# Side-chain swaps in a minibinder against a goose barnacle lectin

The target was the BRA-3-like lectin of Pollicipes pollicipes: MIRLLILGAVLAAPSASVQTCPGTGGWLALPNKVDLSDIACYWVSDYASSWDAASHACKQMSTANHPVELASIHSMWENAFVFDNVTNKHTAWLGLNKREQDDWHWEDKTREDFQFWLAEFPVDNDMECATFTDQLNSRCGEWVNADCATNLYFVCKTPAAA

The starting design was a three-helix minibinder of 80 residues: MEKTAEEYEEEMVELRDKFDEIELKITENNKTLTEEEKQELFDQGKQTLKEVLIAEIKRVKLVNGPGDESINNLEKRVYQ

Predicted complex (target, then binder):
């Protein structure tokens, strides 16, 4: 008796498979796959800050379902979306830095599996934070290292919640 | 003739495959491509991404209606 309705109820249950971004504040979703199984959410500041203040601001936006960090970039697809559609082709802080280590790494601790440095960058100096270049002739969203104390707009990223 | 949500999904898959092919051309030929050839491939990739985003906007409006905040935010960015 109990099992006679299980098949229909399971199959008829509405799919809540849509992953969503945080509900306020102008978050943008990247449709990485059509089935929506791998979505990230991005937010760009409307004010400038140092890299450290930007990182803190992103982390302060975190909720139980949405850990928020300065954005990491892992493909040309993601880089093009963030640069063109999130920052509107403007310079902004990314989570790439070497402030407390001798190697470049993402603040969100994801793998360093994609690199898009502008030619001749990073310069081997004490500029330990990375941003999209502001060079007028480069419109592909290449990265440069910069002084972490510089006030720039910044991009936060979080995974979409199921 | 209006596309269905499924037809937009199929379009997005094809466009994403096209984008992936463009990315592969850039990465496999980075030592032999001229700067002009690289820029053309990047422009094709950006146009392909824009087409995916437009298809997604139309798909989500068919499925969820016009009130989805994230898709409305995306639409403002894509059509600006």
């Amino acid at each position: 008796m109990i099992r006679l309705l299980i098949l229909g109820a399971v199959l008829a249950a509405p799919s809540a498979s849509v992953q969503t971004c945080p509900g306020t504040g102008g978050w943008l979703a990247l449709p990485n796959k059509v089935d929506l199984s791998d979505i990230a959410c991005y937010w760009v500041s409307d004010y400038a800050s140092s890299w450290d203040a930007a990182s803190h601001a992103c982390k302060q936006m975190s909720t139980a379902n949405h850990p928020v960090e300065l954005a990491s970039i892992h493909s040309m697809w993601e880089n093009a979306f963030v640069f063109d559609n999130v920052t509107n082709k403007h310079t902004a802080w990314l989570g790439l830095n070497k402030r407390e280590q001798d190697d470049w790494h993402w603040e969100d601790k994801t793998r360093e599996d994609f690199q898009f440095w502008l030619a001749e960058f990073p310069v081997d100096n004490d500029m330990e934070c990375a941003t999209f270049t502001d060079q007028l002739n480069s419109r592909c969203g290449e990265w440069v290292n910069a002084d972490c104390a510089t006030n720039l707009y910044f991009v936060c990223k979080t995974p979409a919640a199921a | 003739m209006e596309k269905t949500a499924e037809e937009y999904e199929e379009e997005m898959v094809e466009l994403r495959d096209k984008f992936d092919e463009i990315e592969l051309k850039i990465t496999e030929n980075n030592k032999t491509l001229t700067e002009e050839e690289k820029q053309e491939l990047f422009d094709q990739g950006k146009q392909t991404l824009k087409e995916v985003l437009i298809a997604e906007i139309k798909r989500v409006k068919l499925v969820n209606g016009p009130g989805d905040e994230s898709i409305n935010n995306l639409e403002k960015r894509v059509y600006q």

The site centered on a helical, largely hydrophobic patch of the target formed by M76, W77, A80 and F81, with polar D84 and N85 alongside. Binder F19 and F42 lay against M76, while L49, V52, L53 and L74 covered the aromatic pair W77 and F81. Binder R16, E23, K46 and R77 made hydrogen bonds to the target backbone.

All structures and binding changes here were computed, not measured. Each trial altered the working design, meaning the best sequence up to that point.

## Trial 1: R16E, K46L, E69T

Predicted affinity fell sharply with R16E, K46L and E69T, and no reliable pose emerged. Binder R16 had hydrogen-bonded to the backbone of target N32, and K46 had formed a salt bridge with target D84. Neither replacement could supply those bonds, a plausible cost, although the swaps were not tested separately.

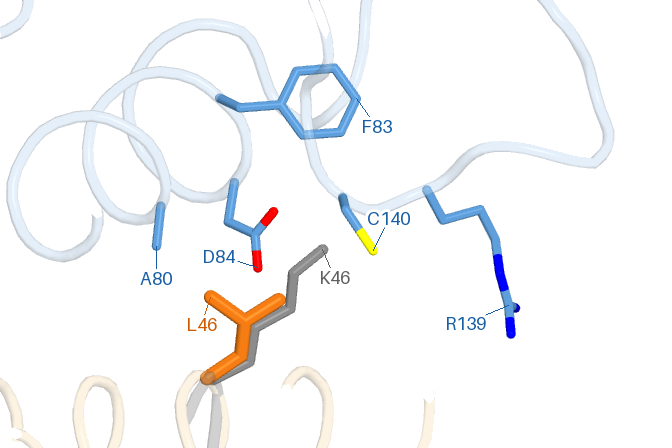
K46L laid onto the earlier pose near target D84 and R139, with the old side chain gray, the new one orange and target residues blue. Throughout, dashed lines are the polar contacts of just the one model drawn; the text counts only contacts that most of the models share.

## Trial 2: V13K

V13K left predicted affinity about level and was not kept. The valine, on helix 1, had touched target V34, whereas lysine found no lasting partner. That small hydrophobic contact appeared dispensable.

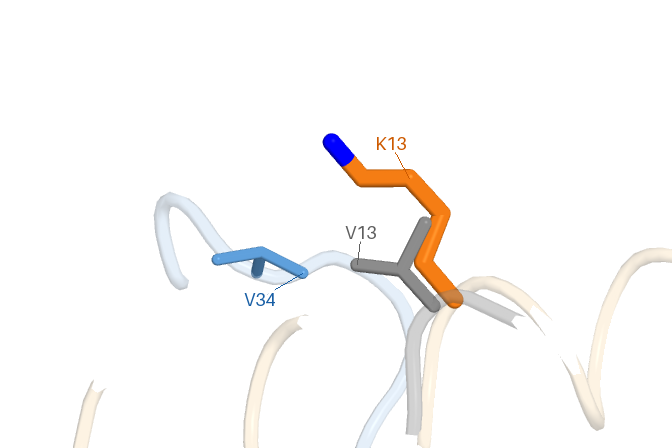
V13K beside target V34.

## Trial 3: R16L, R77Y

The pair R16L and R77Y was strongly disfavored by the calculation. The arginines had bonded to the target backbone, R16 at N32 and R77 at N85 and V86. Without them the binder sat differently, with L16 against target I6 and Y77 against target F81, suggesting that one or both had helped orient it.

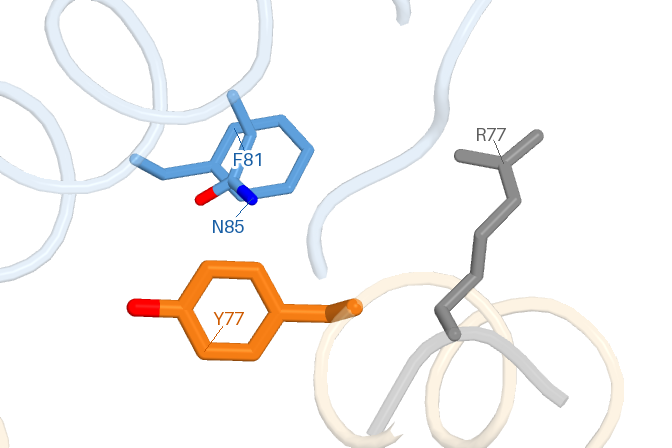
R77Y near target F81 and N85, with the old binder laid onto the new pose.

## Trial 4: L53M, R59P, L74I

With L53M, R59P and L74I, predicted affinity was much lower, and the binder could not be placed with confidence. Both leucines had rested on target F81, so their shape may have mattered. R59 had no stable contact, but proline lacks a backbone NH and could have disrupted helix 2.

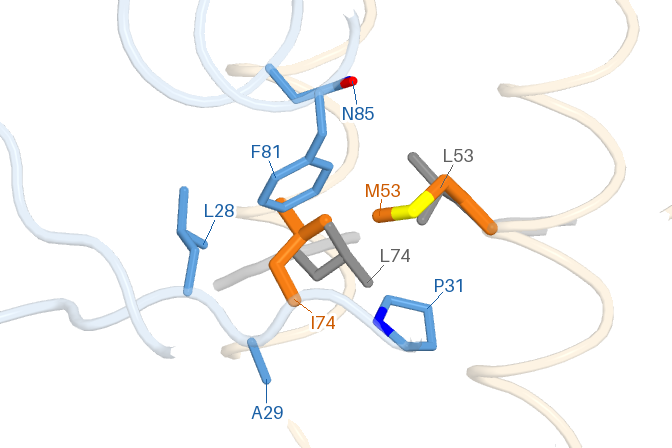
L53M and L74I laid onto the earlier pose near target L28, P31 and F81.

## Trial 5: Q39N, L74F

Q39N and L74F brought a steep fall in predicted affinity and left the pose uncertain. Binder Q39 had only grazed target C140. The likelier cause lay on helix 3, where a rigid ring may not have fitted the space that L74 had occupied beside target F81.

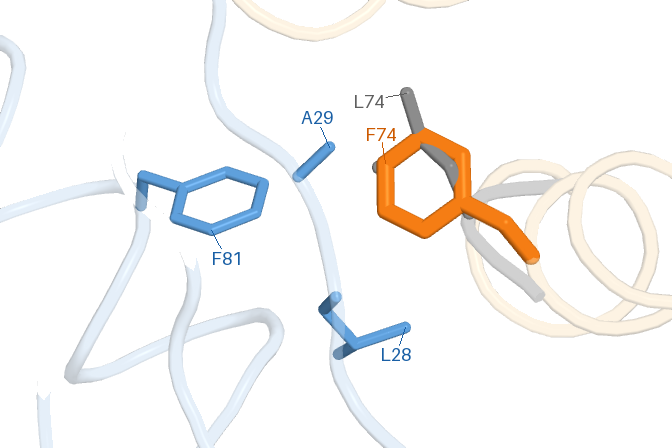
L74F with target L28, A29 and F81.

## Trial 6: E23K, L53Y

The calculation heavily disfavored E23K with L53Y and settled on no dependable pose. Binder E23 had contacted target M76, including its backbone, and L53 had lain against target P31 and F81. Either the charge reversal or the bulk of tyrosine could have been responsible.

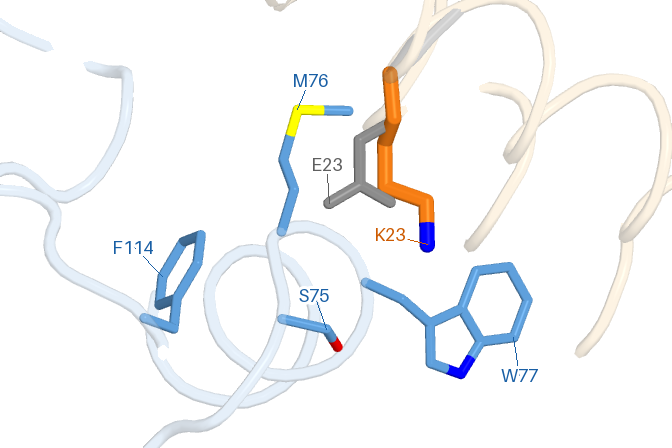
E23K laid onto the earlier pose near target M76 and W77.

## Trial 7: R59M, S70M, R77Y

Predicted affinity was far lower after R59M, S70M and R77Y, with no clear binding geometry. Binder R59 and S70 had made little or no contact, whereas R77 had lain on target L28 and bonded to the backbone of N85 and V86. A second loss involving R77Y pointed toward that arginine without isolating it.

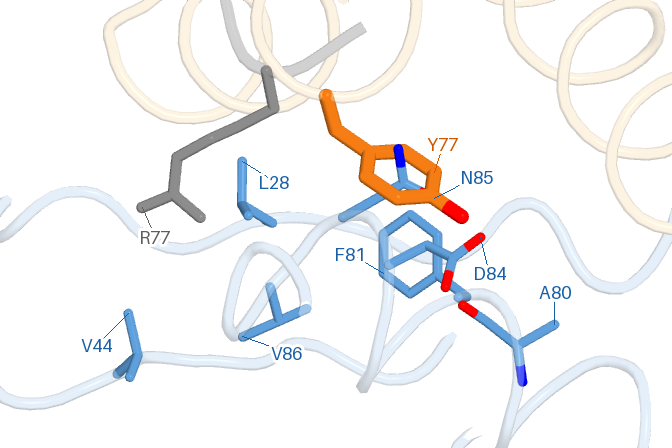
R77Y laid onto the earlier pose near target L28, N85 and V86.

## Trial 8: V13K, K38L, V63I

Predicted affinity rose with V13K, K38L and V63I, and all three entered the working design. At the end of helix 2, isoleucine reached target S17 and V18, where the shorter valine had made no steady contact, and binder N64 gained a hydrogen bond to the V18 backbone. Neither K13 nor L38 engaged the target. The extended interface was thus the likeliest explanation, although an indirect effect of the other swaps remained possible.

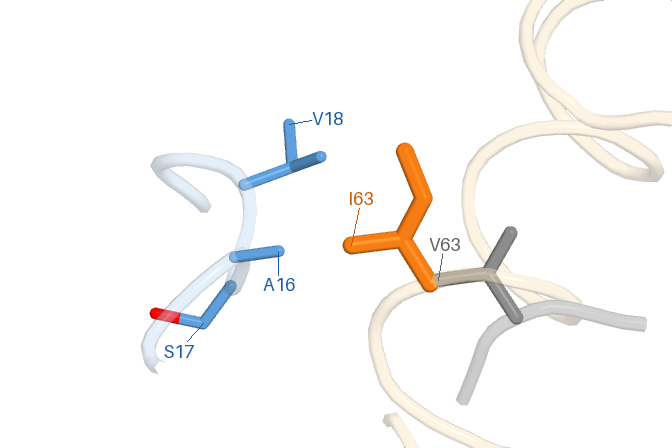
V63I with target A16, S17 and V18.

## Trial 9: F19W, K46S

F19W with K46S was favored by the calculation, and both were carried forward. The larger ring of W19 kept target M76 and W77 and also reached K33 and A80. S46 hydrogen-bonded to target D84, replacing the lysine's salt bridge. Elsewhere, binder R77 settled against target N85, and F42 left target M76. The gain could not be assigned to either swap alone.

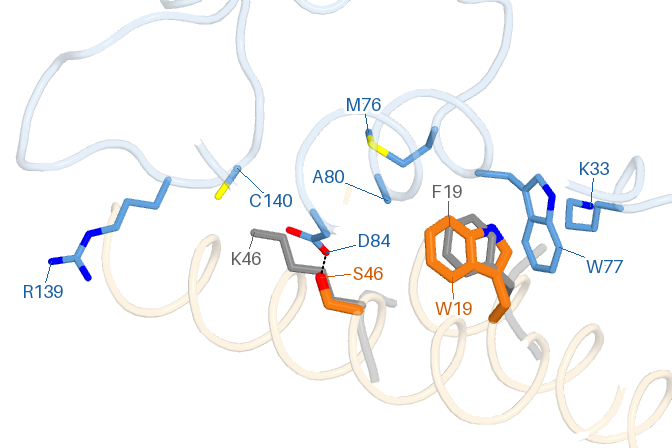
F19W and K46S with target K33, M76, W77, A80 and D84.

## Trial 10: D20V

On its own, D20V made predicted affinity fall a long way. The aspartate, on helix 1, had formed a salt bridge with target K33. With valine the binder shifted: V20 merely brushed target N85, binder M12 and R16 left target L36, and R16 lost its bond to the K33 backbone. The charge pair seemed to hold this stretch of helix against the target loop.

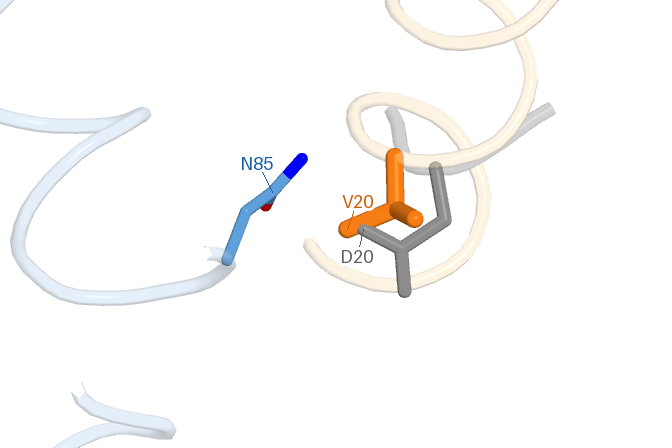
D20V near target N85, with the old binder laid onto the new pose.

## Trial 11: Q39L, L49Y

Q39L and L49Y gave much lower predicted affinity and no trustworthy pose. Binder L49 had nestled among target W77, A80 and F81, where tyrosine was probably too large or too polar. Q39L also removed an amide that by now hydrogen-bonded to the backbone of target R139.

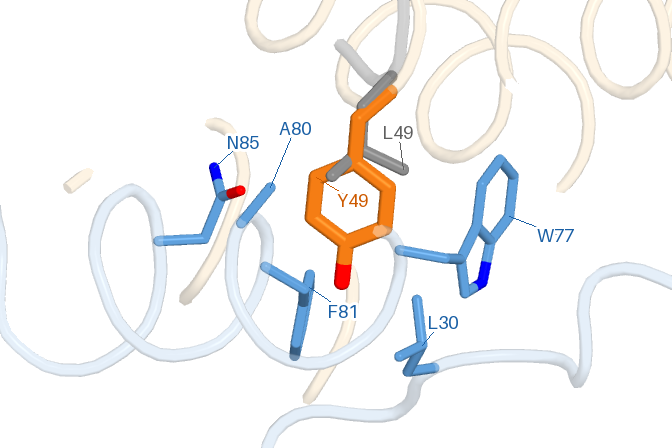
L49Y laid onto the earlier pose near target W77, A80 and F81.

## Trial 12: R16K, F42R, I63V

Together, R16K, F42R and I63V were strongly disfavored by the calculation. The binder shifted, and R42 lay against target R139 instead of A80, D84 and C140. K16 kept the positive charge but not the bond to the target K33 backbone, and V63 no longer reached target S17 or V18. New contacts, including a hydrogen bond from S46 to target K89, apparently did not offset these losses or that of the D20 salt bridge.

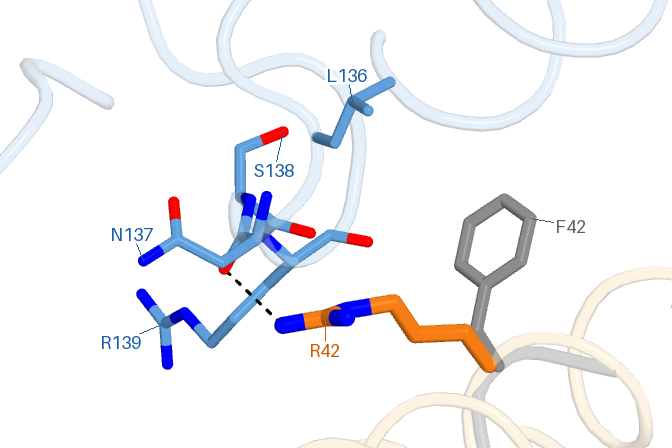
F42R near target N137 and R139, with the old binder laid onto the new pose.

## Trial 13: E56F

Predicted affinity was higher with E56F, which joined the working design. The glutamate, on helix 2, had touched target P31, while phenylalanine spanned A29, P31 and I39. These nonpolar residues presumably suited a ring better than a carboxylate, which is costly to remove from water. Binder M12 also gained contact with target P31, and I71 with target T20, while R16 left target W77 and added a bond to the V34 backbone.

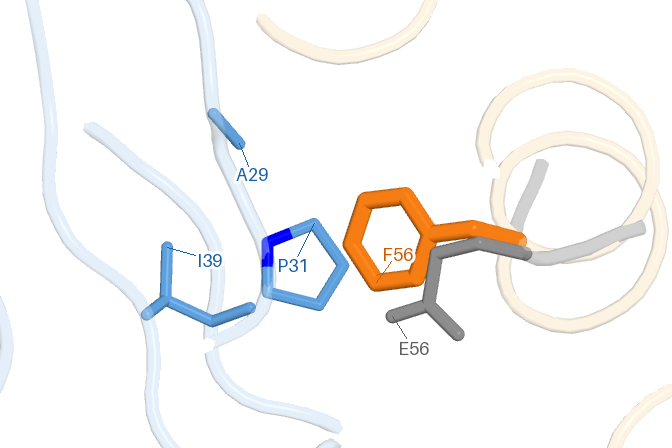
E56F with target A29, P31 and I39.

## Trial 14: L49H, I71S, N73F

A large fall in predicted affinity followed L49H, I71S and N73F, and the pose was unresolved. Histidine put a polar ring where L49 had met target W77, A80 and F81, echoing the tyrosine of trial 11. However, I71S also shortened a side chain that had touched target T20, and N73F added bulk near target W27, so the cause was not isolated.

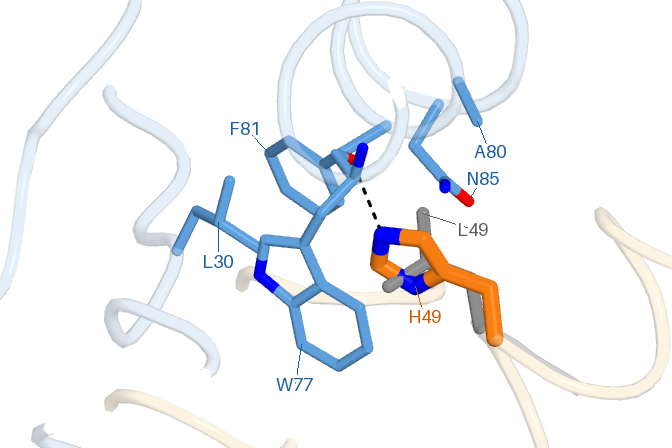
L49H with target W77, A80 and F81.

## Trial 15: E69T, S70V

The calculation was essentially indifferent to E69T and S70V, and neither was kept. V70 lay against target T20 and C21 but lacked the serine's hydrogen bond to the C21 backbone. T69 only skimmed target G23, and binder D68 and I71 lost contact with T20. Gains and losses may have cancelled, or this edge contributed little.

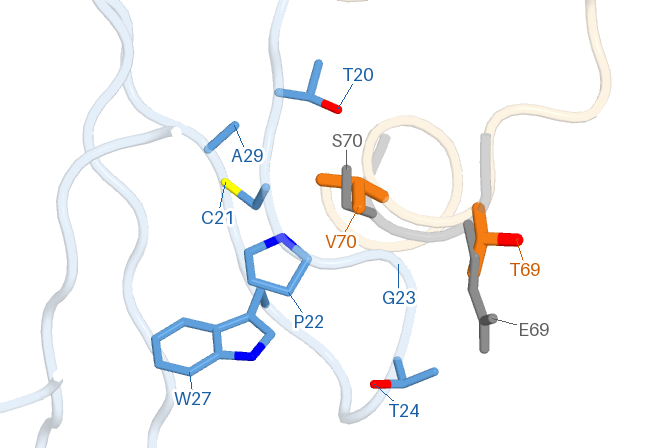
S70V and E69T with target T20, C21 and G23.

## Trial 16: W19F, F42V, E69P

Predicted affinity barely moved with W19F, F42V and E69P, so the working design stood. F19 retained only target M76 and W77, V42 only target C140, and P69 still touched target G23. Binder E23 gained a salt bridge with target K33 and a bond to the M76 backbone, perhaps compensating. In this combination, neither W19 nor F42 was essential.

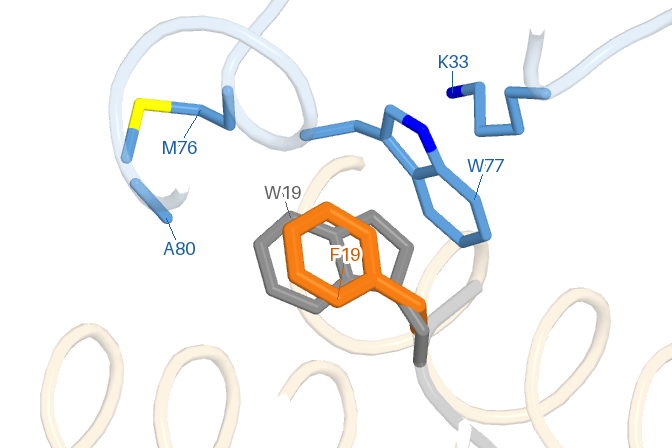
W19F with target K33, M76, W77 and A80.

## Trial 17: T27N, L53H

T27N with L53H was disfavored by the calculation. N27 lost only a glancing contact with target M76, while H53 kept target F81 and added P31 and a hydrogen bond to the A29 backbone. The contacts did not explain the loss, although burying a polar ring may have cost more than the bond returned.

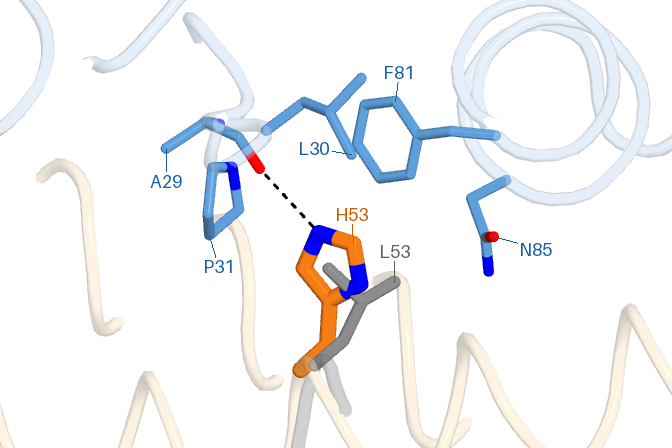
L53H with target A29, P31 and F81.

## The final design

The best design was that of trial 13, carrying V13K, F19W, K38L, K46S, E56F and V63I. Its interface was confidently modelled, and its predicted affinity was far higher than at the start.

Its sequence was: MEKTAEEYEEEMKELRDKWDEIELKITENNKTLTEEELQELFDQGSQTLKEVLIAFIKRVKLINGPGDESINNLEKRVYQ

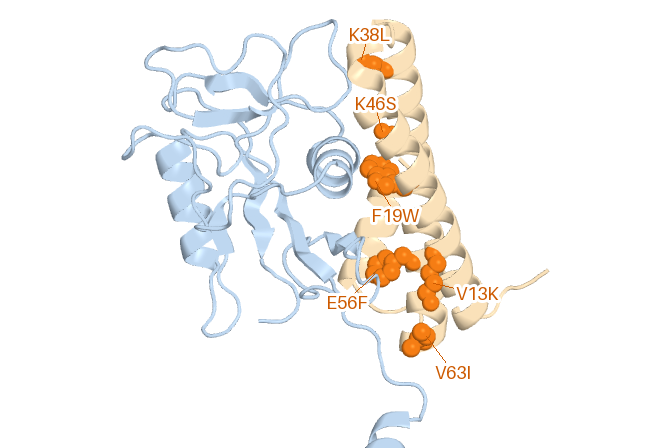
The final complex, with the target pale blue, the binder pale orange and side chains that differ from the start as orange spheres.

## What the predictions favored

The predictions favored nonpolar cover for target M76, W77, A80 and F81: leucines at binder positions 49, 53 and 74, an aromatic ring at 19 and a hydrophobic residue at 42. Phenylalanine at 56, facing target A29, P31 and I39, gave the only gain traced to a single swap. Isoleucine at 63 probably helped by reaching target S17 and V18.

Around this core, the best-supported polar contact was the salt bridge from binder D20 to target K33. Arginines at 16 and 77 appeared useful for binding the target backbone, and serine at 46 sufficed opposite target D84. Positions 13, 69 and 70 tolerated some change.

The predictions argued most directly against trading the acid at 20 for a nonpolar side chain. On the weaker evidence of combined swaps, they also disfavored rings at 49, 53 or 74, positive charge at 23 or 42, proline within helix 2, and replacement of R16 or R77.